Antibody designs against Imm1

The target is the immunity protein Imm1 from Lachnospiraceae, possibly a single domain of it: MIVKKALYDEWKSNINYGGIVQVTSWDEVEKLIYSLDGLKHTQVIFTDEEEDSLICIGGGNEGFYNVYITLDDNESFYDLVNPYGRNDKVLHLVTGGQLGDFEEEICVTIDMVLLAAKTFCMEGVVEEDLTWNYRK

The starting antibody Fv, numbered sequentially along each chain, is: VH: EVQLQQSGAELVKPGASVKLSCTASGFTITKYPIHWVKQRPEQGLEWIGRIRRSLDIIKYDPKFQGKATITADTSSNSAYLQLSSLTSEDTAVYYCSRSESPRGLDYWGQGTLVTVSA VL: DIQMTQSPSSLSASLGGKVTITCKASQDVYNILAWYQHKPGKGPRLLIHYVDELEPGIPSRFSGSGSGRDYSFSISNLEPEDIATYYCLQNGQGRTFGGGTKLEIK

A model of the two together, with the target as the first chain:
Amino acid sequence: MIVKKALYDEWKSNINYGGIVQVTSWDEVEKLIYSLDGLKHTQVIFTDEEEDSLICIGGGNEGFYNVYITLDDNESFYDLVNPYGRNDKVLHLVTGGQLGDFEEEICVTIDMVLLAAKTFCMEGVVEEDLTWNYRK
Amino acid sequence: EVQLQQSGAELVKPGASVKLSCTASGFTITKYPIHWVKQRPEQGLEWIGRIRRSLDIIKYDPKFQGKATITADTSSNSAYLQLSSLTSEDTAVYYCSRSESPRGLDYWGQGTLVTVSA
Amino acid sequence: DIQMTQSPSSLSASLGGKVTITCKASQDVYNILAWYQHKPGKGPRLLIHYVDELEPGIPSRFSGSGSGRDYSFSISNLEPEDIATYYCLQNGQGRTFGGGTKLEIK
Repeated sequence: MIVKKALYDEWKSNINYGGIVQVTSWDEVEKLIYSLDGLKHTQVIFTDEEEDSLICIGGGNEGFYNVYITLDDNESFYDLVNPYGRNDKVLHLVTGGQLGDFEEEICVTIDMVLLAAKTFCMEGVVEEDLTWNYRK
Repeated sequence: EVQLQQSGAELVKPGASVKLSCTASGFTITKYPIHWVKQRPEQGLEWIGRIRRSLDIIKYDPKFQGKATITADTSSNSAYLQLSSLTSEDTAVYYCSRSESPRGLDYWGQGTLVTVSA
Repeated sequence: DIQMTQSPSSLSASLGGKVTITCKASQDVYNILAWYQHKPGKGPRLLIHYVDELEPGIPSRFSGSGSGRDYSFSISNLEPEDIATYYCLQNGQGRTFGGGTKLEIK
């Protein structure tokens, strides 16, 4: 597994008690993803030691998430796309403790999140069997 | 140097099966998906499917399910395409290729001609 | 299933000239689109990925543009070695090649 650590949040009122943990297995990654609820845990980042390659997963409220990957230290991004979502419809997700407006087209379900995260954490690439929007 | 070396041309009878090989050098097939692409005479390219050895996942275009079987052997660093129940519509050049991310199919083999003739 | 409509299917141009080939997708391909050169007896060669990013070693007279469903590929200052068939490939949702464009130089 090329991912070495996770940066997670843990909100109690207005204070983030989250931190950084080392991860060594897919089971640890999967547990952190399932902990996202859009309330206490609203964002997790899985990355290598240098933090140049990362996946960021936010939300979890009502079963929806936003996911992006950078492989080049934030020079370009891959946004995970929900091919059944609309770009003129907005869902409200809490990411990093902040309520935000997300186009339905980039609000994905847990099955897509787990597939994207497994490929990234194990292989260090985006999952080709999912739909991604490439932006610079 | 990254290379994909494909097996030689095949002349086969209708109803038979054929197995084509694609041997990688300069990388391991456990790290990169291997794809197969068909090109009929005077026609364009058609994606058949791919195999990912790192996750043991195989995916086919629905058009080729039941026709094509993709396998791999990590010990020989090779991928294989088996075509069954051959008809004249299977007469084509078959390419293997690798991908890195959704960037595209960056390295290709030289192609293998399969001719199905009575 | 995403359909890719590539135009024209064939074209003829003069040395030193410029040609433009288009691909239209049936759905958004989210800028995950590549262009390939294919010469007889060889495997296709990746020229451009992500719409407009040239592969290493590809001359700058090759260019790409587009977004959404509409993409274009151009070759300027045509040279004899540019005689080939050209394909787009969408890799954003599955994998679909355009029908190809056979370029001849007169």

All structures here are computer models, and every effect on binding is predicted from them rather than measured.

With heavy Pro33Asn + heavy Ser99Thr + light Gly92Asn, the binder is predicted to bind more tightly. In CDR-H1, Asn33 hydrogen-bonds to target Glu128, which proline only grazed, while Thr99 in CDR-H3 keeps serine's bond to that carboxylate. In CDR-L3, Asn92 reaches further than glycine, resting against target Thr131 and bonding to the Trp132 backbone. Heavy Arg53 gains salt bridges to target Glu123 and Glu128, as heavy Ser54 and Leu55 lose their grip on Glu123. The swaps share the credit, and this becomes the template.

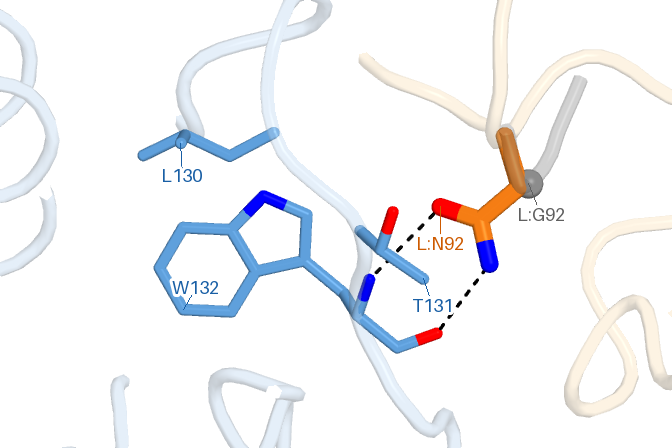
Light Gly92Asn beside target Leu130, Thr131 and Trp132, with the old side chain gray, the new one orange and target residues blue. Dashes in these pictures mark polar contacts in a single prediction; the text goes by what most predictions agree on, which may be fewer bonds.

Heavy Arg50Ser + Arg53Lys + Thr99Val greatly destabilizes the modelled complex. In CDR-H2, Ser50 gives up arginine's salt bridge to target Asp129, and Lys53, though still positive, holds neither Glu123 nor Glu128. Val99 has threonine's shape without the hydroxyl that bonded to Glu128. New bonds from heavy His35 and Ser54 apparently cannot compensate, and the template stays.

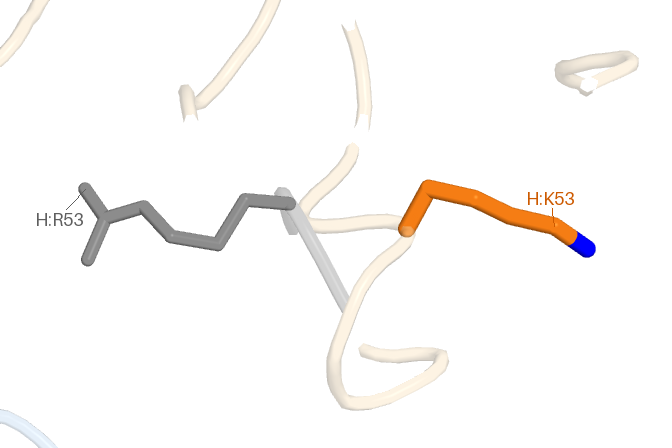
Heavy Arg53Lys, with the old binder laid onto the new pose and no target residue close enough to draw.

My prediction is that heavy Ser101Asn strengthens binding. This CDR-H3 position had a backbone hydrogen bond to target Glu128; now it lies against Val125 and bonds to the backbone of Val126. The longer amide side chain probably suits a loop offering both nonpolar surface and exposed backbone. The swap joins the template.

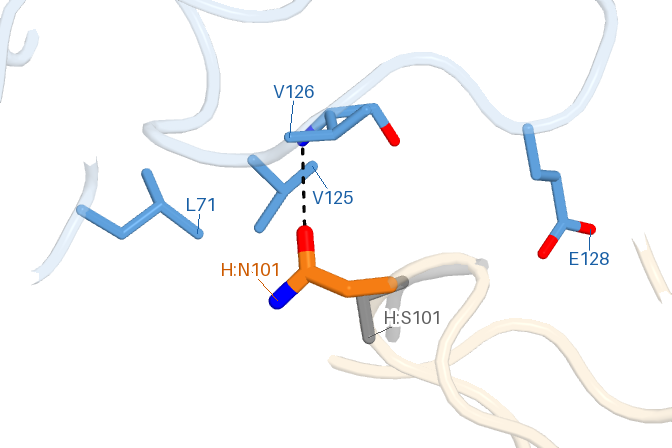
Heavy Ser101Asn with target Leu71, Val125, Val126 and Glu128.

With heavy Asn33Pro + heavy Ser54Asn + light Asn92Gly, the predicted hold loosens sharply. The model finds no reliable placement, so the new contacts are unknown. Ser54 only brushed target Glu123, whereas the two reversions remove the asparagines that bonded to Glu128 and the Trp132 backbone. I suspect those losses, and the template keeps both asparagines.

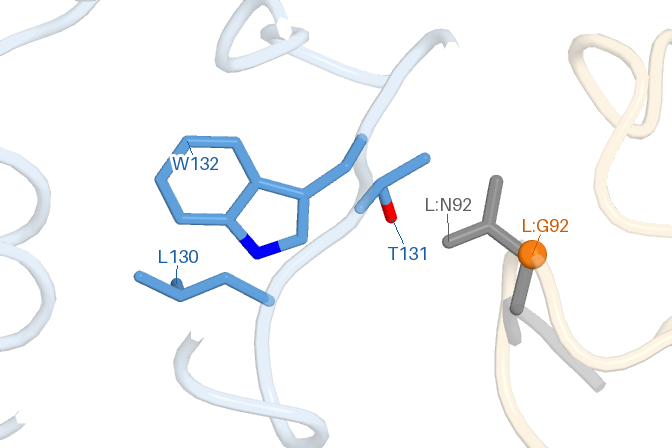
Light Asn92Gly with target Leu130, Thr131 and Trp132.

With heavy Pro102Gln, the binder is expected to bind less tightly. The proline ring in CDR-H3 sits against target Val126, while glutamine skims that residue, Glu127, Glu128, Leu130 and Trp132 without settling. Proline probably supplies both a compact nonpolar contact and a stiffer loop, and it stays.

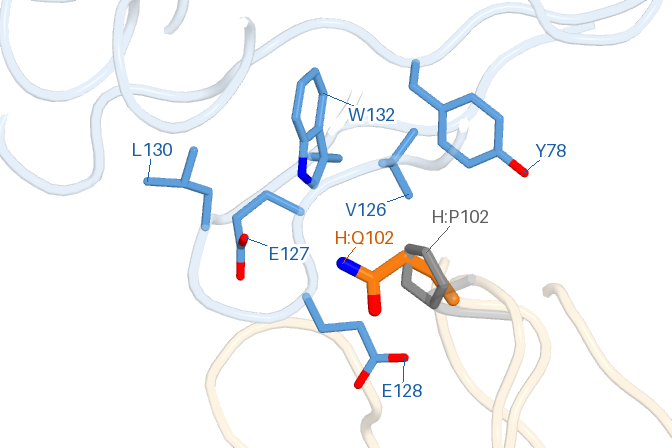
Heavy Pro102Gln among target Tyr78, Val126, Glu127, Glu128, Leu130 and Trp132.

Heavy Asn101Asp + light Asn92Asp + light Arg95Ile severely destabilizes the predicted complex, leaving no trustworthy arrangement to inspect. Both asparagines bonded to target backbone, and aspartate lacks their side-chain donor. Isoleucine cannot replace the salt bridge from Arg95, in CDR-L3, to target Glu128. All three swaps also make the binder more negative against an acidic surface, a plausible reason for the drop. None is kept.

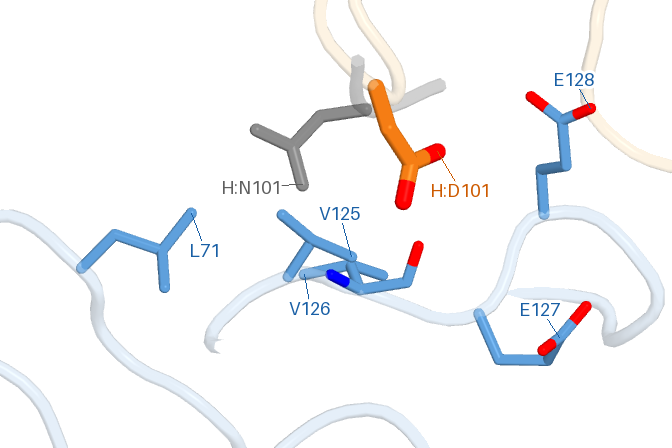
Heavy Asn101Asp, laid onto the earlier design's pose, with target Leu71, Val125, Val126, Glu127 and Glu128.

My reading of the model is that heavy Arg53Leu + light Asn92Ile + light Arg95Tyr weakens binding greatly. Again the docking is too uncertain to give contacts. The arginines paired with target Glu123 and Glu128, and Asn92 bonded to the Trp132 backbone. Their greasier replacements probably suit this polar surface poorly as a set, and the template stands.

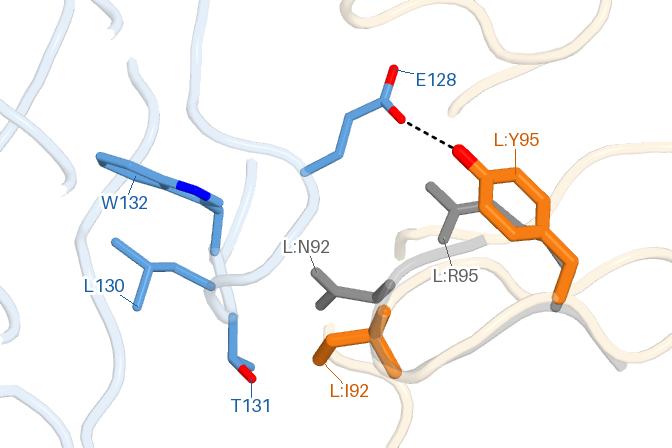
Light Asn92Ile + Arg95Tyr with target Glu128, Leu130, Thr131 and Trp132.

With light Tyr30Lys + Tyr50Trp + Asp52Tyr, the computed hold loosens drastically, and no convincing bound position emerges. In the template, Tyr30 of CDR-L1 nestles among target Val81, Glu105, Thr131 and Asn133. In CDR-L2, Tyr50 lies against target Tyr78 and Tyr134, bonding to the former, and Asp52 pairs with Lys136. A ring, a hydroxyl or a charge could each be missed, so I cannot divide the blame. The swaps are dropped.

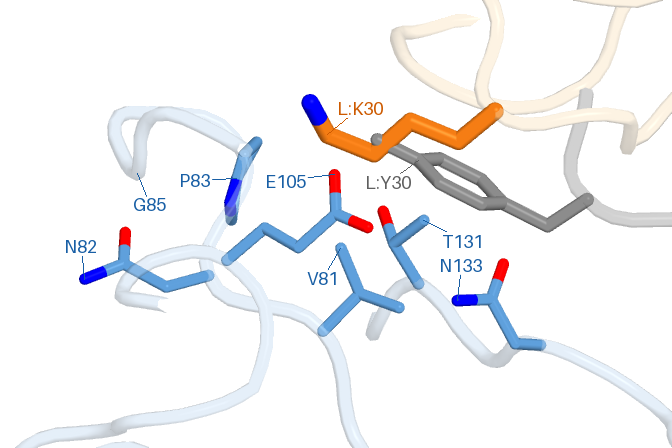
Light Tyr30Lys with target Val81, Asn82, Pro83, Gly85, Glu105, Thr131 and Asn133.

With heavy Arg53Lys + light Tyr30Glu + light Gln93Trp, the binder is predicted to bind far less tightly, and its placement is unresolved. Glu30 would put a negative charge where tyrosine hydrogen-bonded to target Glu105. Lysine may not reproduce arginine's pairing with target Glu123, and tryptophan may crowd Thr131, where Gln93 of CDR-L3 rested. The template is unchanged.

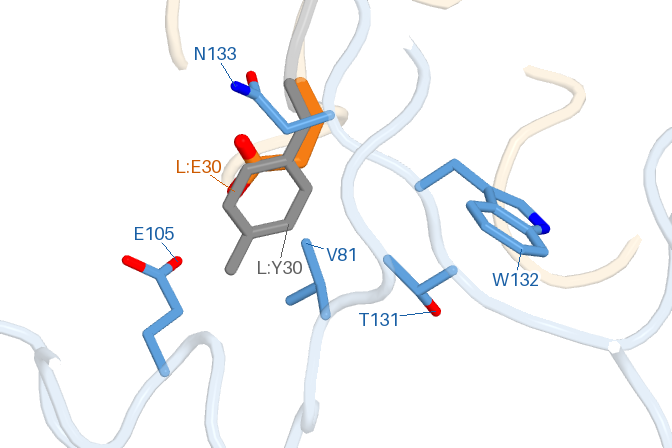
Light Tyr30Glu with target Val81, Glu105, Thr131, Trp132 and Asn133.

Heavy Asp56Gly + heavy Pro102Gly + light Glu53Asp destabilizes the modelled complex. Position 56 in CDR-H2 has no lasting contact either way. Gly102 gives up proline's fit against target Val126, and neighbouring Asn101 loses its backbone bond there, despite reaching Leu71. In CDR-L2, Asp53 keeps the salt bridge to target Lys136 but seems too short to engage Tyr134 as glutamate did. The template stays.

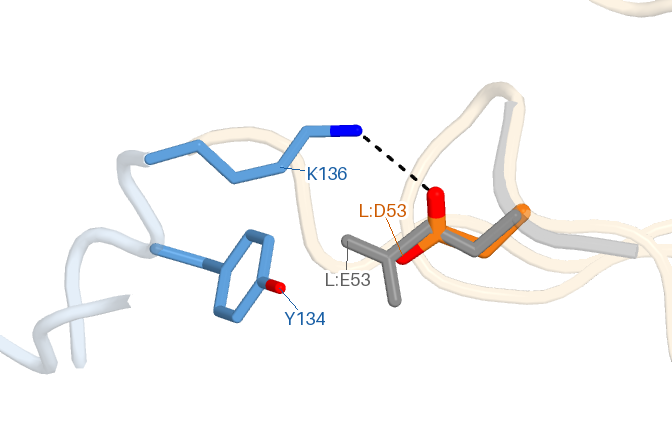
Light Glu53Asp with target Tyr134 and Lys136.

I expect from the model that light Ile32Asn weakens binding greatly. This CDR-L1 isoleucine only brushed target Trp132 and Tyr134, and asparagine adds a hydrogen bond to the Trp132 backbone. However, light Tyr30 and Asn31 lose their bonds to the Tyr134 backbone, and Tyr30 leaves Asn133. Isoleucine probably helps seat the loop along this target strand, and it is retained.

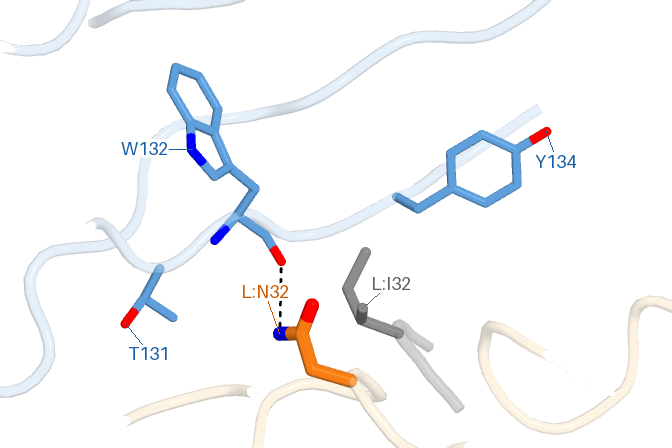
Light Ile32Asn with target Thr131, Trp132 and Tyr134.

With heavy Arg53Tyr + Ser54Gly + Glu100Arg, the predicted hold tightens. Tyr53 still leans on target Glu123, without the salt bridge, and Gly54 gives up only a glancing touch. In CDR-H3, Arg100 keeps glutamate's contact with target Val125 and adds backbone-mediated bonds with Glu123 and Glu128. Heavy Lys31 replaces heavy Arg52 as Glu123's charge partner, while Arg52 bonds to target Thr119. Reversing a negative charge near so many acids makes sense, though that effect is not isolated. This becomes the template.

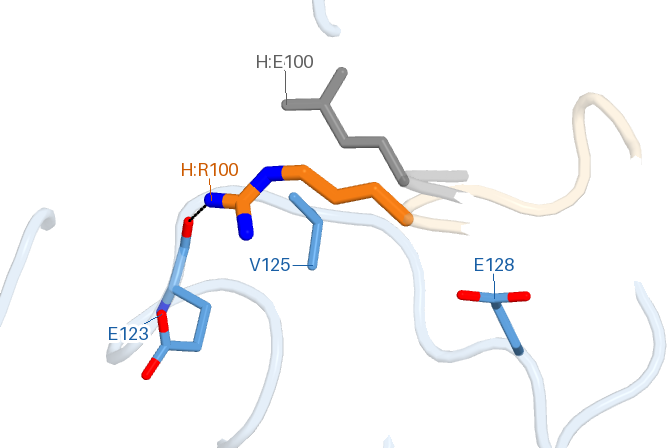
Heavy Glu100Arg with target Glu123, Val125 and Glu128.

With light Tyr30Lys alone, the binder is modelled as binding much less tightly. Lysine forms a salt bridge to target Glu105 and still meets Asn133, and light Asp28 no longer sits close to Glu105's like charge. But the contacts with target Val81 and Thr131 go, as does the main-chain bond to Tyr134. The ring's broad fit seems worth more than better charge matching, so tyrosine stays.

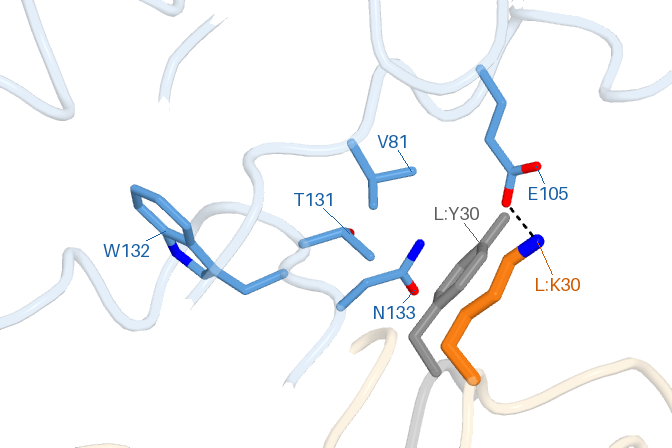
Light Tyr30Lys with target Val81, Glu105, Thr131, Trp132 and Asn133.

Heavy Asn101Val + heavy Pro102Glu + light Glu53Asp strongly destabilizes the predicted complex. Val101 touches target Val126 but loses asparagine's backbone bond, Glu102 finds no partner beside the acidic loop, and Asp53 again lets go of target Tyr134. Heavy Lys31, Arg52 and Thr99 also lose bonds, which a new salt bridge from heavy Arg50 to target Glu128 apparently cannot offset. The template stands.

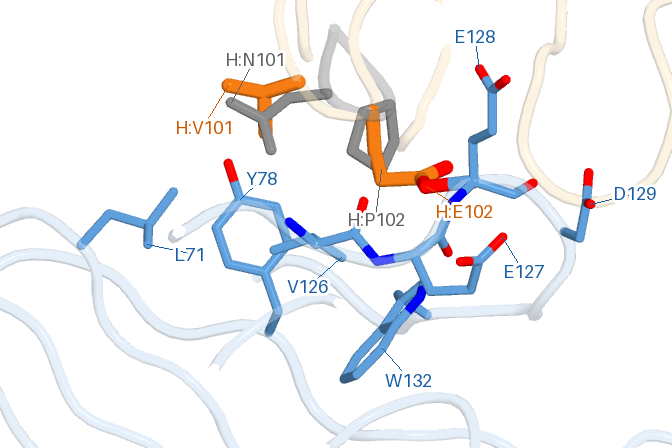
Heavy Asn101Val + Pro102Glu with target Leu71, Tyr78, Val126, Glu127, Glu128, Asp129 and Trp132.

My prediction is that heavy Arg52Ser + heavy Pro102Ala + light Asp52Asn weakens binding greatly. Ser52 loses arginine's links to target Thr119 and Glu127, and neutral Asn52 loses the salt bridge to Lys136. Ala102 trades the Val126 contact for a backbone bond to target Glu128, while heavy Lys31 and Arg100 release Glu123. Lost charge pairs probably explain much of this, and the swaps are discarded.

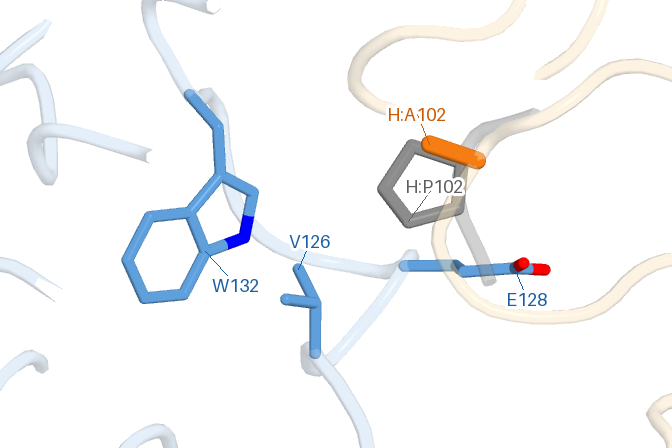
Heavy Pro102Ala with target Val126, Glu128 and Trp132.

The best design carries heavy Pro33Asn + Arg53Tyr + Ser54Gly + Ser99Thr + Glu100Arg + Ser101Asn and light Gly92Asn. It is predicted to bind far better than the start, with a confidently modelled interface: VH: EVQLQQSGAELVKPGASVKLSCTASGFTITKYNIHWVKQRPEQGLEWIGRIRYGLDIIKYDPKFQGKATITADTSSNSAYLQLSSLTSEDTAVYYCSRTRNPRGLDYWGQGTLVTVSA VL: DIQMTQSPSSLSASLGGKVTITCKASQDVYNILAWYQHKPGKGPRLLIHYVDELEPGIPSRFSGSGSGRDYSFSISNLEPEDIATYYCLQNNQGRTFGGGTKLEIK

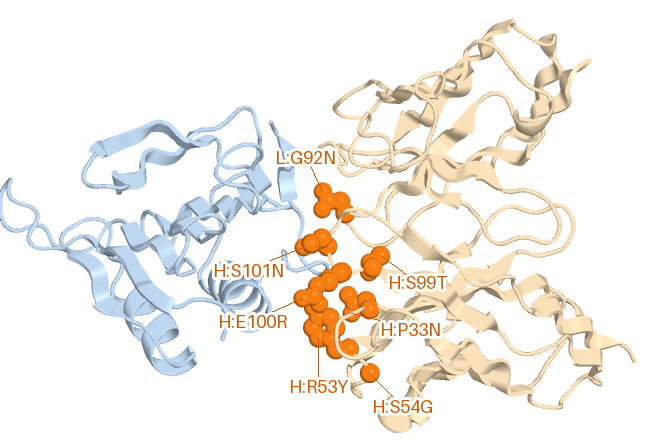
The final complex, with the target pale blue, the binder pale orange and side chains that differ from the start as orange spheres.

The predictions favor positive charges and hydrogen-bond donors facing the target's acidic stretch from Glu123 to Asp129. Heavy Lys31 meets Glu123, heavy Arg52 meets Glu127, and heavy Arg50 and Lys59 meet Asp129. Glu128 takes light Arg95 with heavy Asn33 and Thr99. At target Val125 and Val126, the models prefer heavy Arg100 and Asn101, which combine surface contact with backbone bonding, followed by the rigid Pro102. Heavy 53 need not be charged, since tyrosine serves there alongside Arg100.

Along the target's Trp132 to Tyr134 strand, the predictions favor shape and backbone bonding: the ring of light Tyr30, nonpolar light Ile32, and the amides of light Asn31 and Asn92, with light Tyr50 against target Tyr78 and Tyr134. Acids belong opposite target Lys136, at light 52 and 53, the latter long enough to reach Tyr134 too. Many of these preferences rest on contacts and grouped swaps; the single swaps speak most directly for heavy Asn101 and Pro102 and light Tyr30 and Ile32. The predictions argue against adding acids or stripping charge partners near the acidic loop, and against buying one new polar bond at the cost of a well-seated loop.